The binder covers a surface made of a helix and its neighbouring strands and loops on a guanylate cyclase domain-containing protein from Pseudomonadota. It is a 76-residue minibinder that meets this surface mainly with its first helix and third strand. All structures and binding effects here are computed, not measured in a laboratory.

Target: MSSPVQRKLTTILAADTDGYSRVMEADEVGALGALRAARSVFSRLIERHHGRIANTAGDGLIAEFASVVEAVQCAIDVQRELAADAQNGLRFRIGVHLGDVLIDGDDLLGEGVNLAARLQSMAEPGGILISQQVFDQVQKKLSVGFNYLGEKQPKNFEEGVRVYAWRLVAMRDAERLVRRGRQNATNRRNHRLLGQDYLGPRNATRQSL

Starting binder: GSPIALKVTVFKGDKKVMVIEFPAKRAIPTDEELARNLMIALNIIKAKYPNHRLLVDPFIDDKGRMTVTVKLEEIQ

Each round edits the parent, meaning the best design so far. Residues numbered up to 76 below are the binder's, and higher numbers are the target's.

## Round 1: L38R

With L38R, the design is expected to be a much weaker binder. Leu38, in the first helix, rests against the target's Ala174 and Leu177, and the arginine variant cannot be placed reliably. A long, charged side chain probably suits this nonpolar patch poorly.

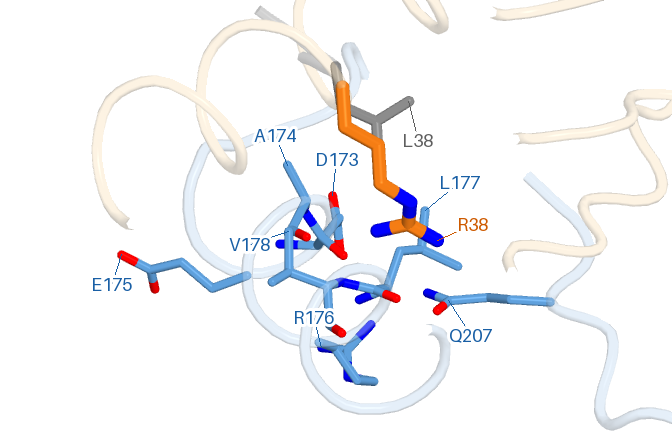
L38R laid onto the parent's pose, with the old side chain gray, the new one orange and target residues, including Ala174 and Leu177, blue. Dashes in these pictures mark polar contacts in a single prediction; the description keeps to bonds found in a majority of the models.

## Round 2: L42Y+N51T

L42Y+N51T is expected to give a much weaker binder. In the parent, helix residue Leu42 touches the target's Val169, while loop residue Asn51 shares a backbone hydrogen bond with Ser143. No trustworthy binding mode emerges for the variant. Tyrosine may be too bulky here, but the two edits cannot be separated.

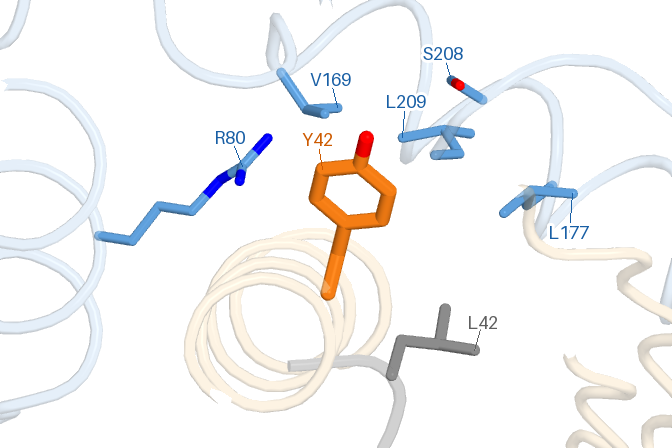
L42Y with target residues including Val169, Leu177 and Leu209.

## Round 3: D62N

D62N is expected to bind about as well as the parent, which is retained. Asp62 lies in a loop and only grazes the target's Arg189, and asparagine finds no lasting partner. The negative charge seems to contribute little.

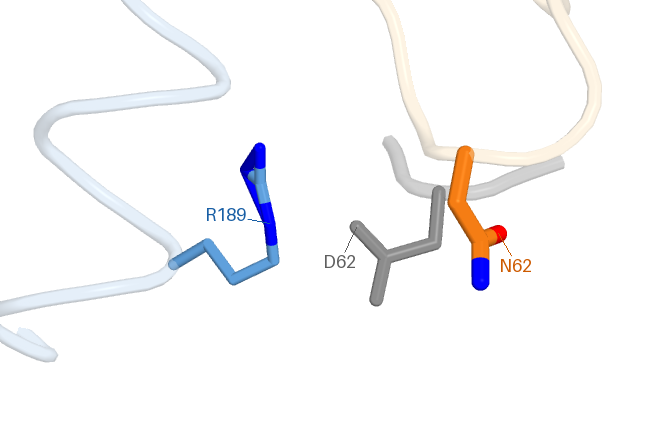
D62N and the target's Arg189.

## Round 4: L34I+I60L

A weaker binder is expected from L34I+I60L. Ile34 in the helix makes fuller contact with the target's Val178 than leucine does. On the third strand, however, Ile60 lies against Val178, Gly181 and Arg182, and Leu60 keeps only Arg182, its backbone hydrogen bond moving from Gly181 to Thr186.

The binder shifts, and Leu42 and Asn43 lose the target's Val169. Those losses may outweigh the new contacts, though neither edit can be singled out.

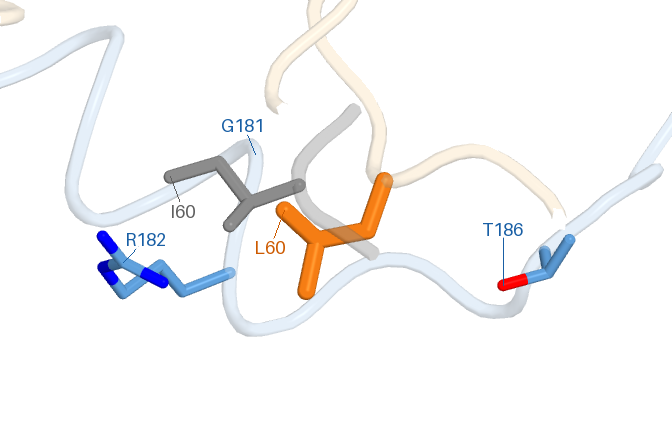
I60L with the target's Gly181, Arg182 and Thr186, the parent laid onto the new pose.

## Round 5: K46Q+L54F

K46Q+L54F is expected to be a much stronger binder and becomes the parent. In the helix, Gln46 preserves lysine's contact with the target's Trp166 and its hydrogen bond to the Arg167 backbone, and adds a hydrogen bond to Arg80. On the third strand, Leu54 pairs its backbone with the target's Leu209, whereas Phe54 pairs with Leu199 and also packs against it.

The pose shifts so that this strand follows a different target segment, with Arg53 on Tyr198 and Leu55 on Gln196. The larger nonpolar ring may favor that arrangement, but this round alone cannot divide the credit.

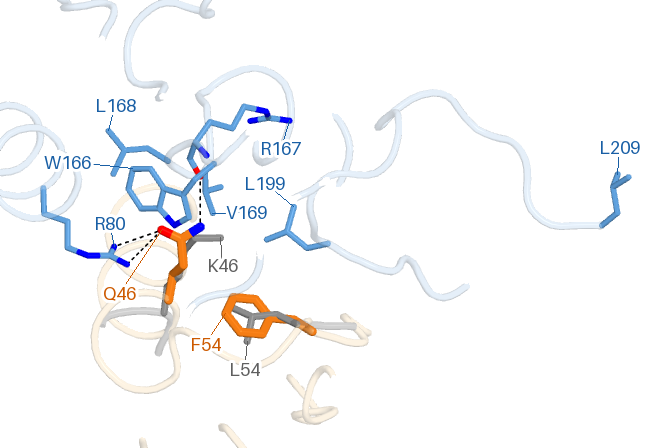
K46Q+L54F with target residues including Arg80, Trp166, Arg167, Leu199 and Leu209.

## Round 6: E73N

The E73N variant is expected to be a weaker binder than the new parent. Glu73, on the fourth strand, just brushes the target's Tyr198, and asparagine has no consistent contact. So faint an interaction does not readily explain the result.

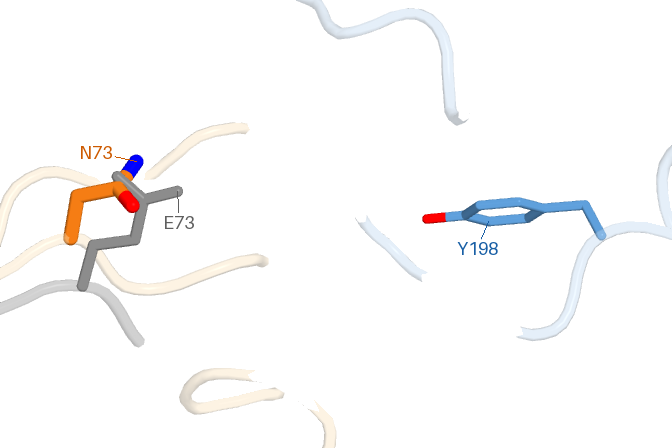
E73N and the target's Tyr198.

## Round 7: R53E

R53E is expected to make a weaker binder. Arg53 sits near the target's Arg202, so reversing its charge could relieve repulsion. But it also leans on Tyr198, while glutamate holds no target contact, and Leu55 loses Gln196 too. The packing apparently matters more than the like charges.

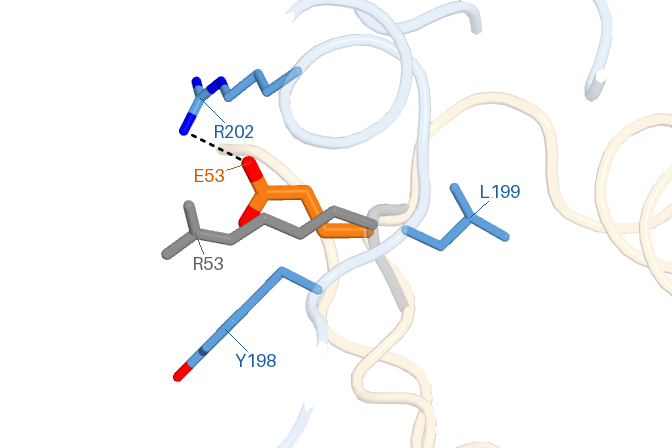
R53E with the target's Tyr198, Leu199 and Arg202.

## Round 8: D57S

With D57S, the design is expected to be a stronger binder, and the edit joins K46Q+L54F in the parent. Asp57 on the third strand simply rests against the target's Gln196, whereas serine hydrogen-bonds to it. Arg53 also gains contact with Gly200. A small hydroxyl side chain may fit beside this amide better than a carboxylate.

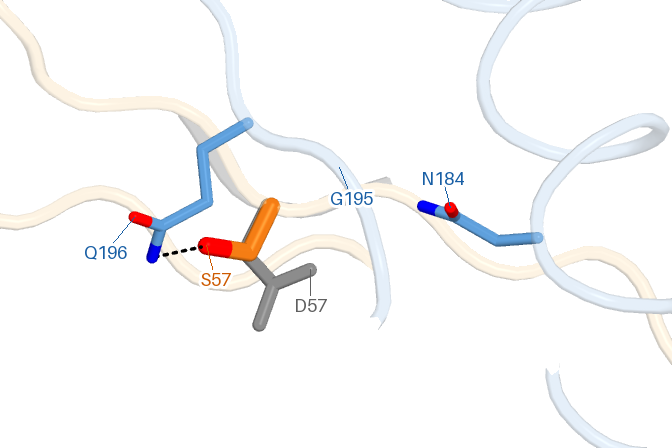
D57S with the target's Asn184, Gly195 and Gln196.

## Round 9: Q46L

Q46L is expected to be a much weaker binder. Leucine keeps the target's Trp166 and adds Leu168, but its side chain cannot hydrogen-bond to the Arg167 backbone. The backbone bond between Pro50 and the target's Gly145 disappears as well. Extra nonpolar contact seems a poor substitute for this polar anchor.

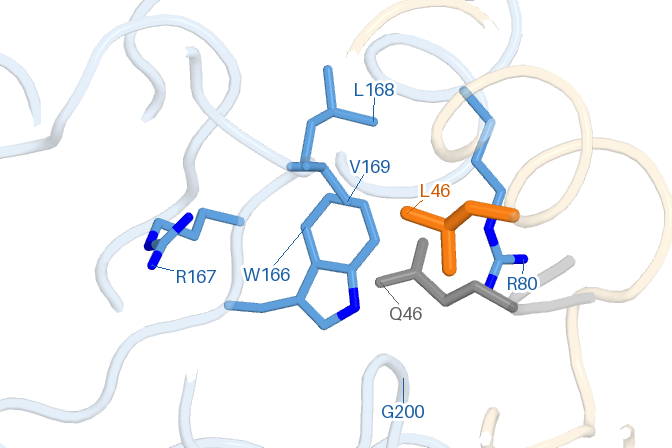
Q46L with target residues including Trp166, Arg167 and Leu168.

## Round 10: A47Y+I75M

Together, A47Y+I75M is expected to yield a much weaker binder. Tyr47 in the helix touches the target's Arg80, as alanine does, so its bulk brings no new partner. Near the binder's end, Met75 trades isoleucine's contacts with Pro201, Asn203 and Ala204 for Arg202. Crowding at 47 or a poorer fit against that target loop could be responsible.

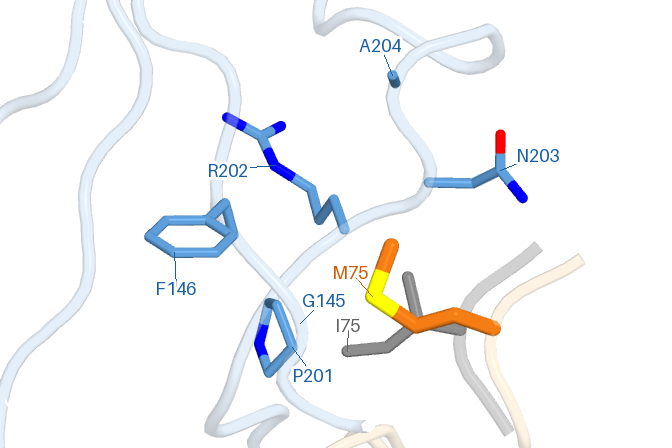
I75M with target residues including Pro201, Arg202, Asn203 and Ala204.

## Round 11: L42A

L42A leaves what is expected to be a much weaker binder. Leu42 now spans the target's Val169 and Leu199, but alanine reaches only Val169. The short side chain probably leaves a gap between these two nonpolar residues.

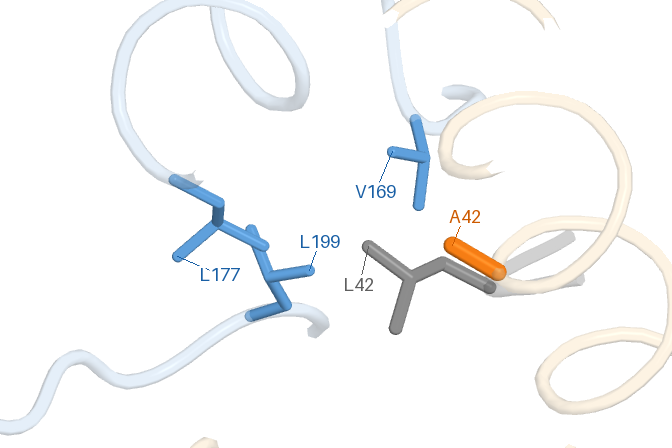
L42A with the target's Val169, Leu177 and Leu199.

## Round 12: L42H

L42H is also expected to be a much weaker binder. The complex cannot be modelled with confidence, so histidine's contacts are unknown. A polar ring presumably fits badly between the target's Val169 and Leu199. Alongside the alanine and tyrosine variants, this suggests that both size and aliphatic character count.

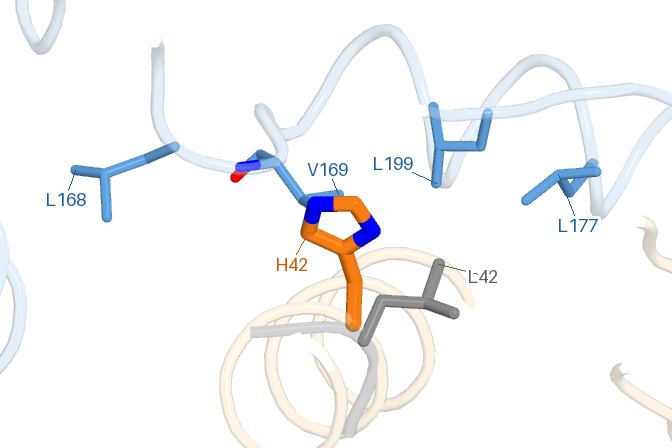
L42H laid onto the parent's pose, with the target's Leu168, Val169, Leu177 and Leu199.

## Round 13: M39L

From M39L, a much weaker binder is expected. Leucine keeps this helix position's contacts with the target's Ala170 and Met171 and adds Val169. Further along the helix, though, Asn43 loses its packing and hydrogen bond with Val169, and Gln46 takes up that residue while leaving Trp166. A branched side chain may disturb a fit that flexible methionine allows.

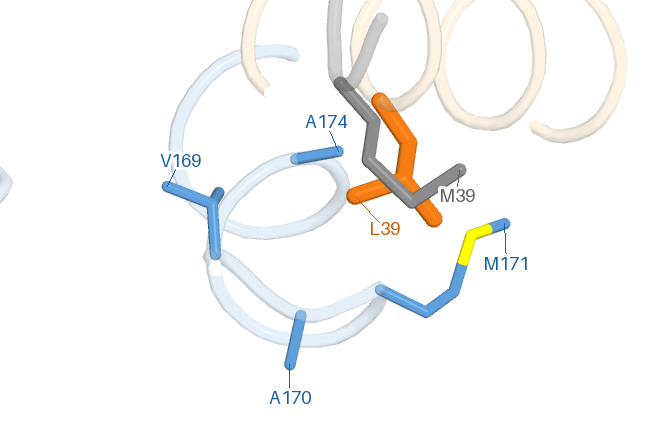
M39L with the target's Val169, Ala170, Met171 and Ala174.

## Round 14: H52L+D62P

H52L+D62P is expected to be a weaker binder. Either residue at strand position 52 only skims the target's Pro201, and neither at loop position 62 has a stable partner. Arg53 loses the target's Gly200, but otherwise the contacts offer little explanation.

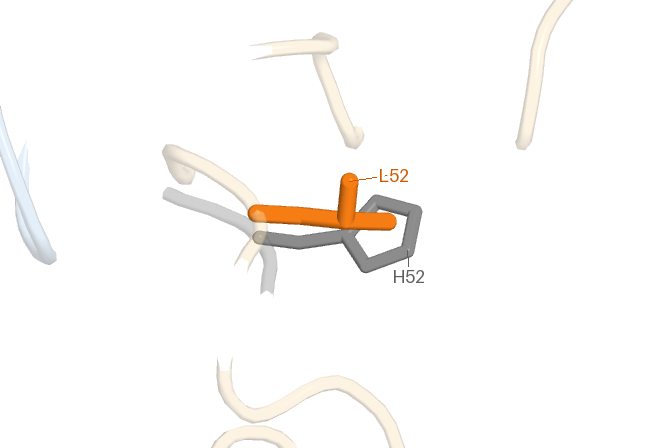
H52L, with no target residue near enough to be drawn.

## Round 15: Q46A+L55A

With Q46A+L55A, the design is expected to be a much weaker binder. Ala46 makes a backbone hydrogen bond to the target's Arg80 but gives up Trp166 and Arg167. Ala55 retains Tyr198 and loses Gln196, and Pro50 again loses its bond to Gly145. The resemblance to Q46L points toward position 46, although both truncations may contribute.

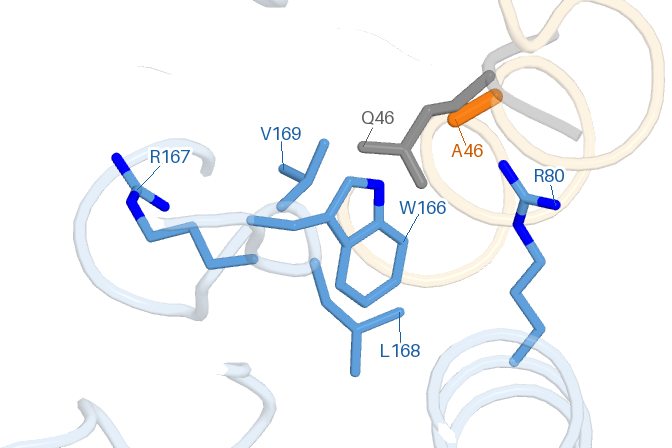
Q46A with target residues including Arg80, Trp166 and Arg167.

## Round 16: F54L

F54L, which restores the starting residue, is expected to give a much weaker binder. The backbone hydrogen bond to the target's Leu199 survives, but the packing against it does not, and Gln46 loses Trp166 and Arg167. This isolates phenylalanine's importance in the current parent, where its ring may also help keep the helix seated.

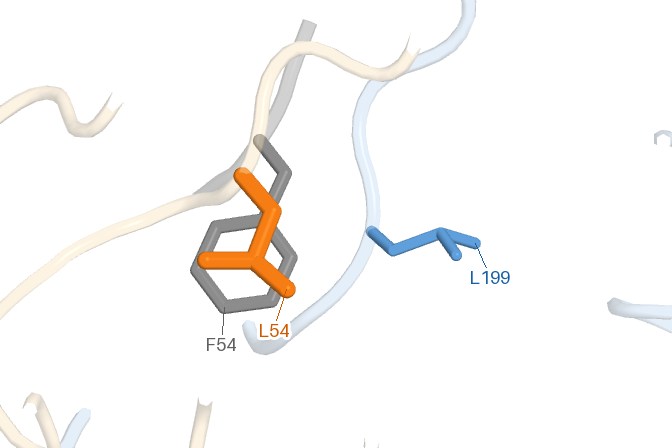
F54L and the target's Leu199.

## Round 17: Q46H+S57D

The Q46H+S57D variant is expected to be a much weaker binder. Histidine loses the target's Trp166 and Arg167 and scarcely reaches Arg80. Aspartate loses serine's hydrogen bond to Gln196, leaving a glancing contact with Asn184. Earlier single edits suggest that both losses hurt, in unknown proportion.

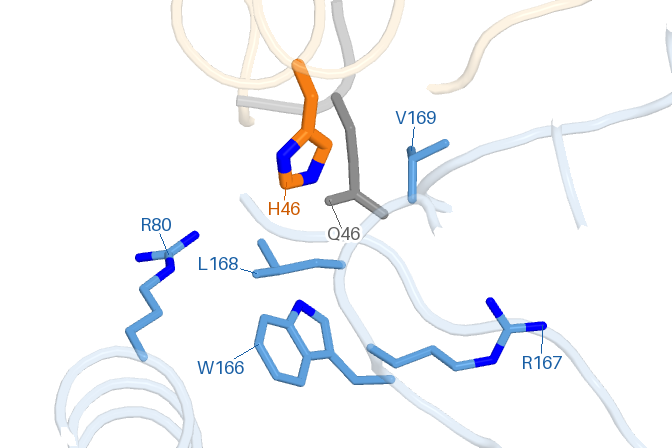
Q46H with target residues including Arg80, Trp166 and Arg167.

## Round 18: P58Q

P58Q is expected to be a weaker binder. Pro58, on the third strand, nestles against Leu177, Arg180 and Gly181 of the target helix. Glutamine keeps the backbone bond to Asn184 and adds hydrogen bonds to Asp197 and the Leu177 backbone, yet packs only against Leu177, while Phe59 loses Ala185. Proline's compact, rigid fit seems worth more than the added bonds.

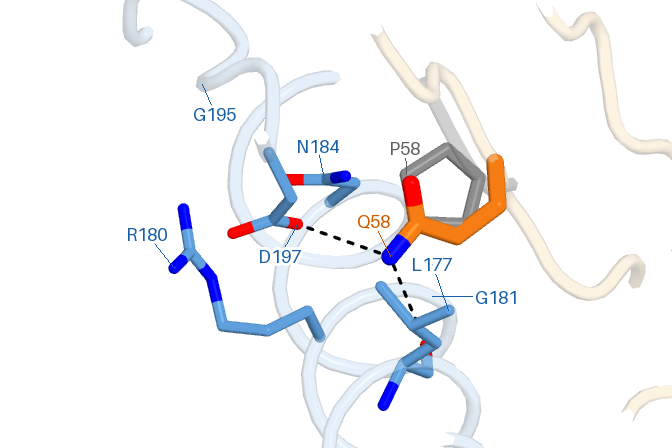
P58Q with target residues including Leu177, Arg180, Gly181, Asn184 and Asp197.

## What the target wants

The best design carries K46Q+L54F+D57S and is expected to be a much stronger binder than the start, with a confidently predicted interface.

Final binder: GSPIALKVTVFKGDKKVMVIEFPAKRAIPTDEELARNLMIALNIIQAKYPNHRFLVSPFIDDKGRMTVTVKLEEIQ

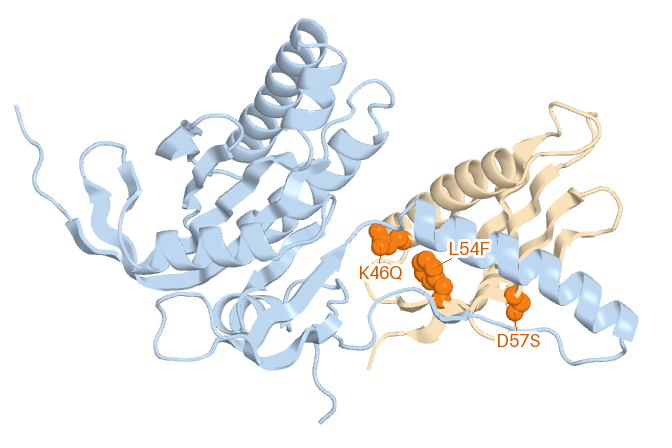
The final complex, with the target pale blue, the binder pale orange and the side chains changed from the start as orange spheres.

Along the binder's helix, the predictions favor closely fitted nonpolar side chains: Leu38 against the target's Ala174 and Leu177, unbranched Met39 against Ala170 and Met171, and Leu42 between Val169 and Leu199. Position 46 does best with a flexible hydrogen-bond donor, here glutamine, that reaches the Arg167 backbone while lying against Trp166.

On the third strand, they favor aromatic Phe54 against the target's Leu199, Arg53 against Tyr198, small polar Ser57 bonded to Gln196, and compact Pro58 against the target helix. Leu55, Ile60 and, near the chain's end, Ile75 also look worth keeping, though that evidence comes only from paired edits.

The predictions disfavor arginine at 38, a tiny side chain or polar ring at 42, losing the hydrogen bond at 46, and reversing the charge at 53. They also argue for caution with mild-looking swaps such as M39L and F54L, which can disrupt contacts beyond the edited residue.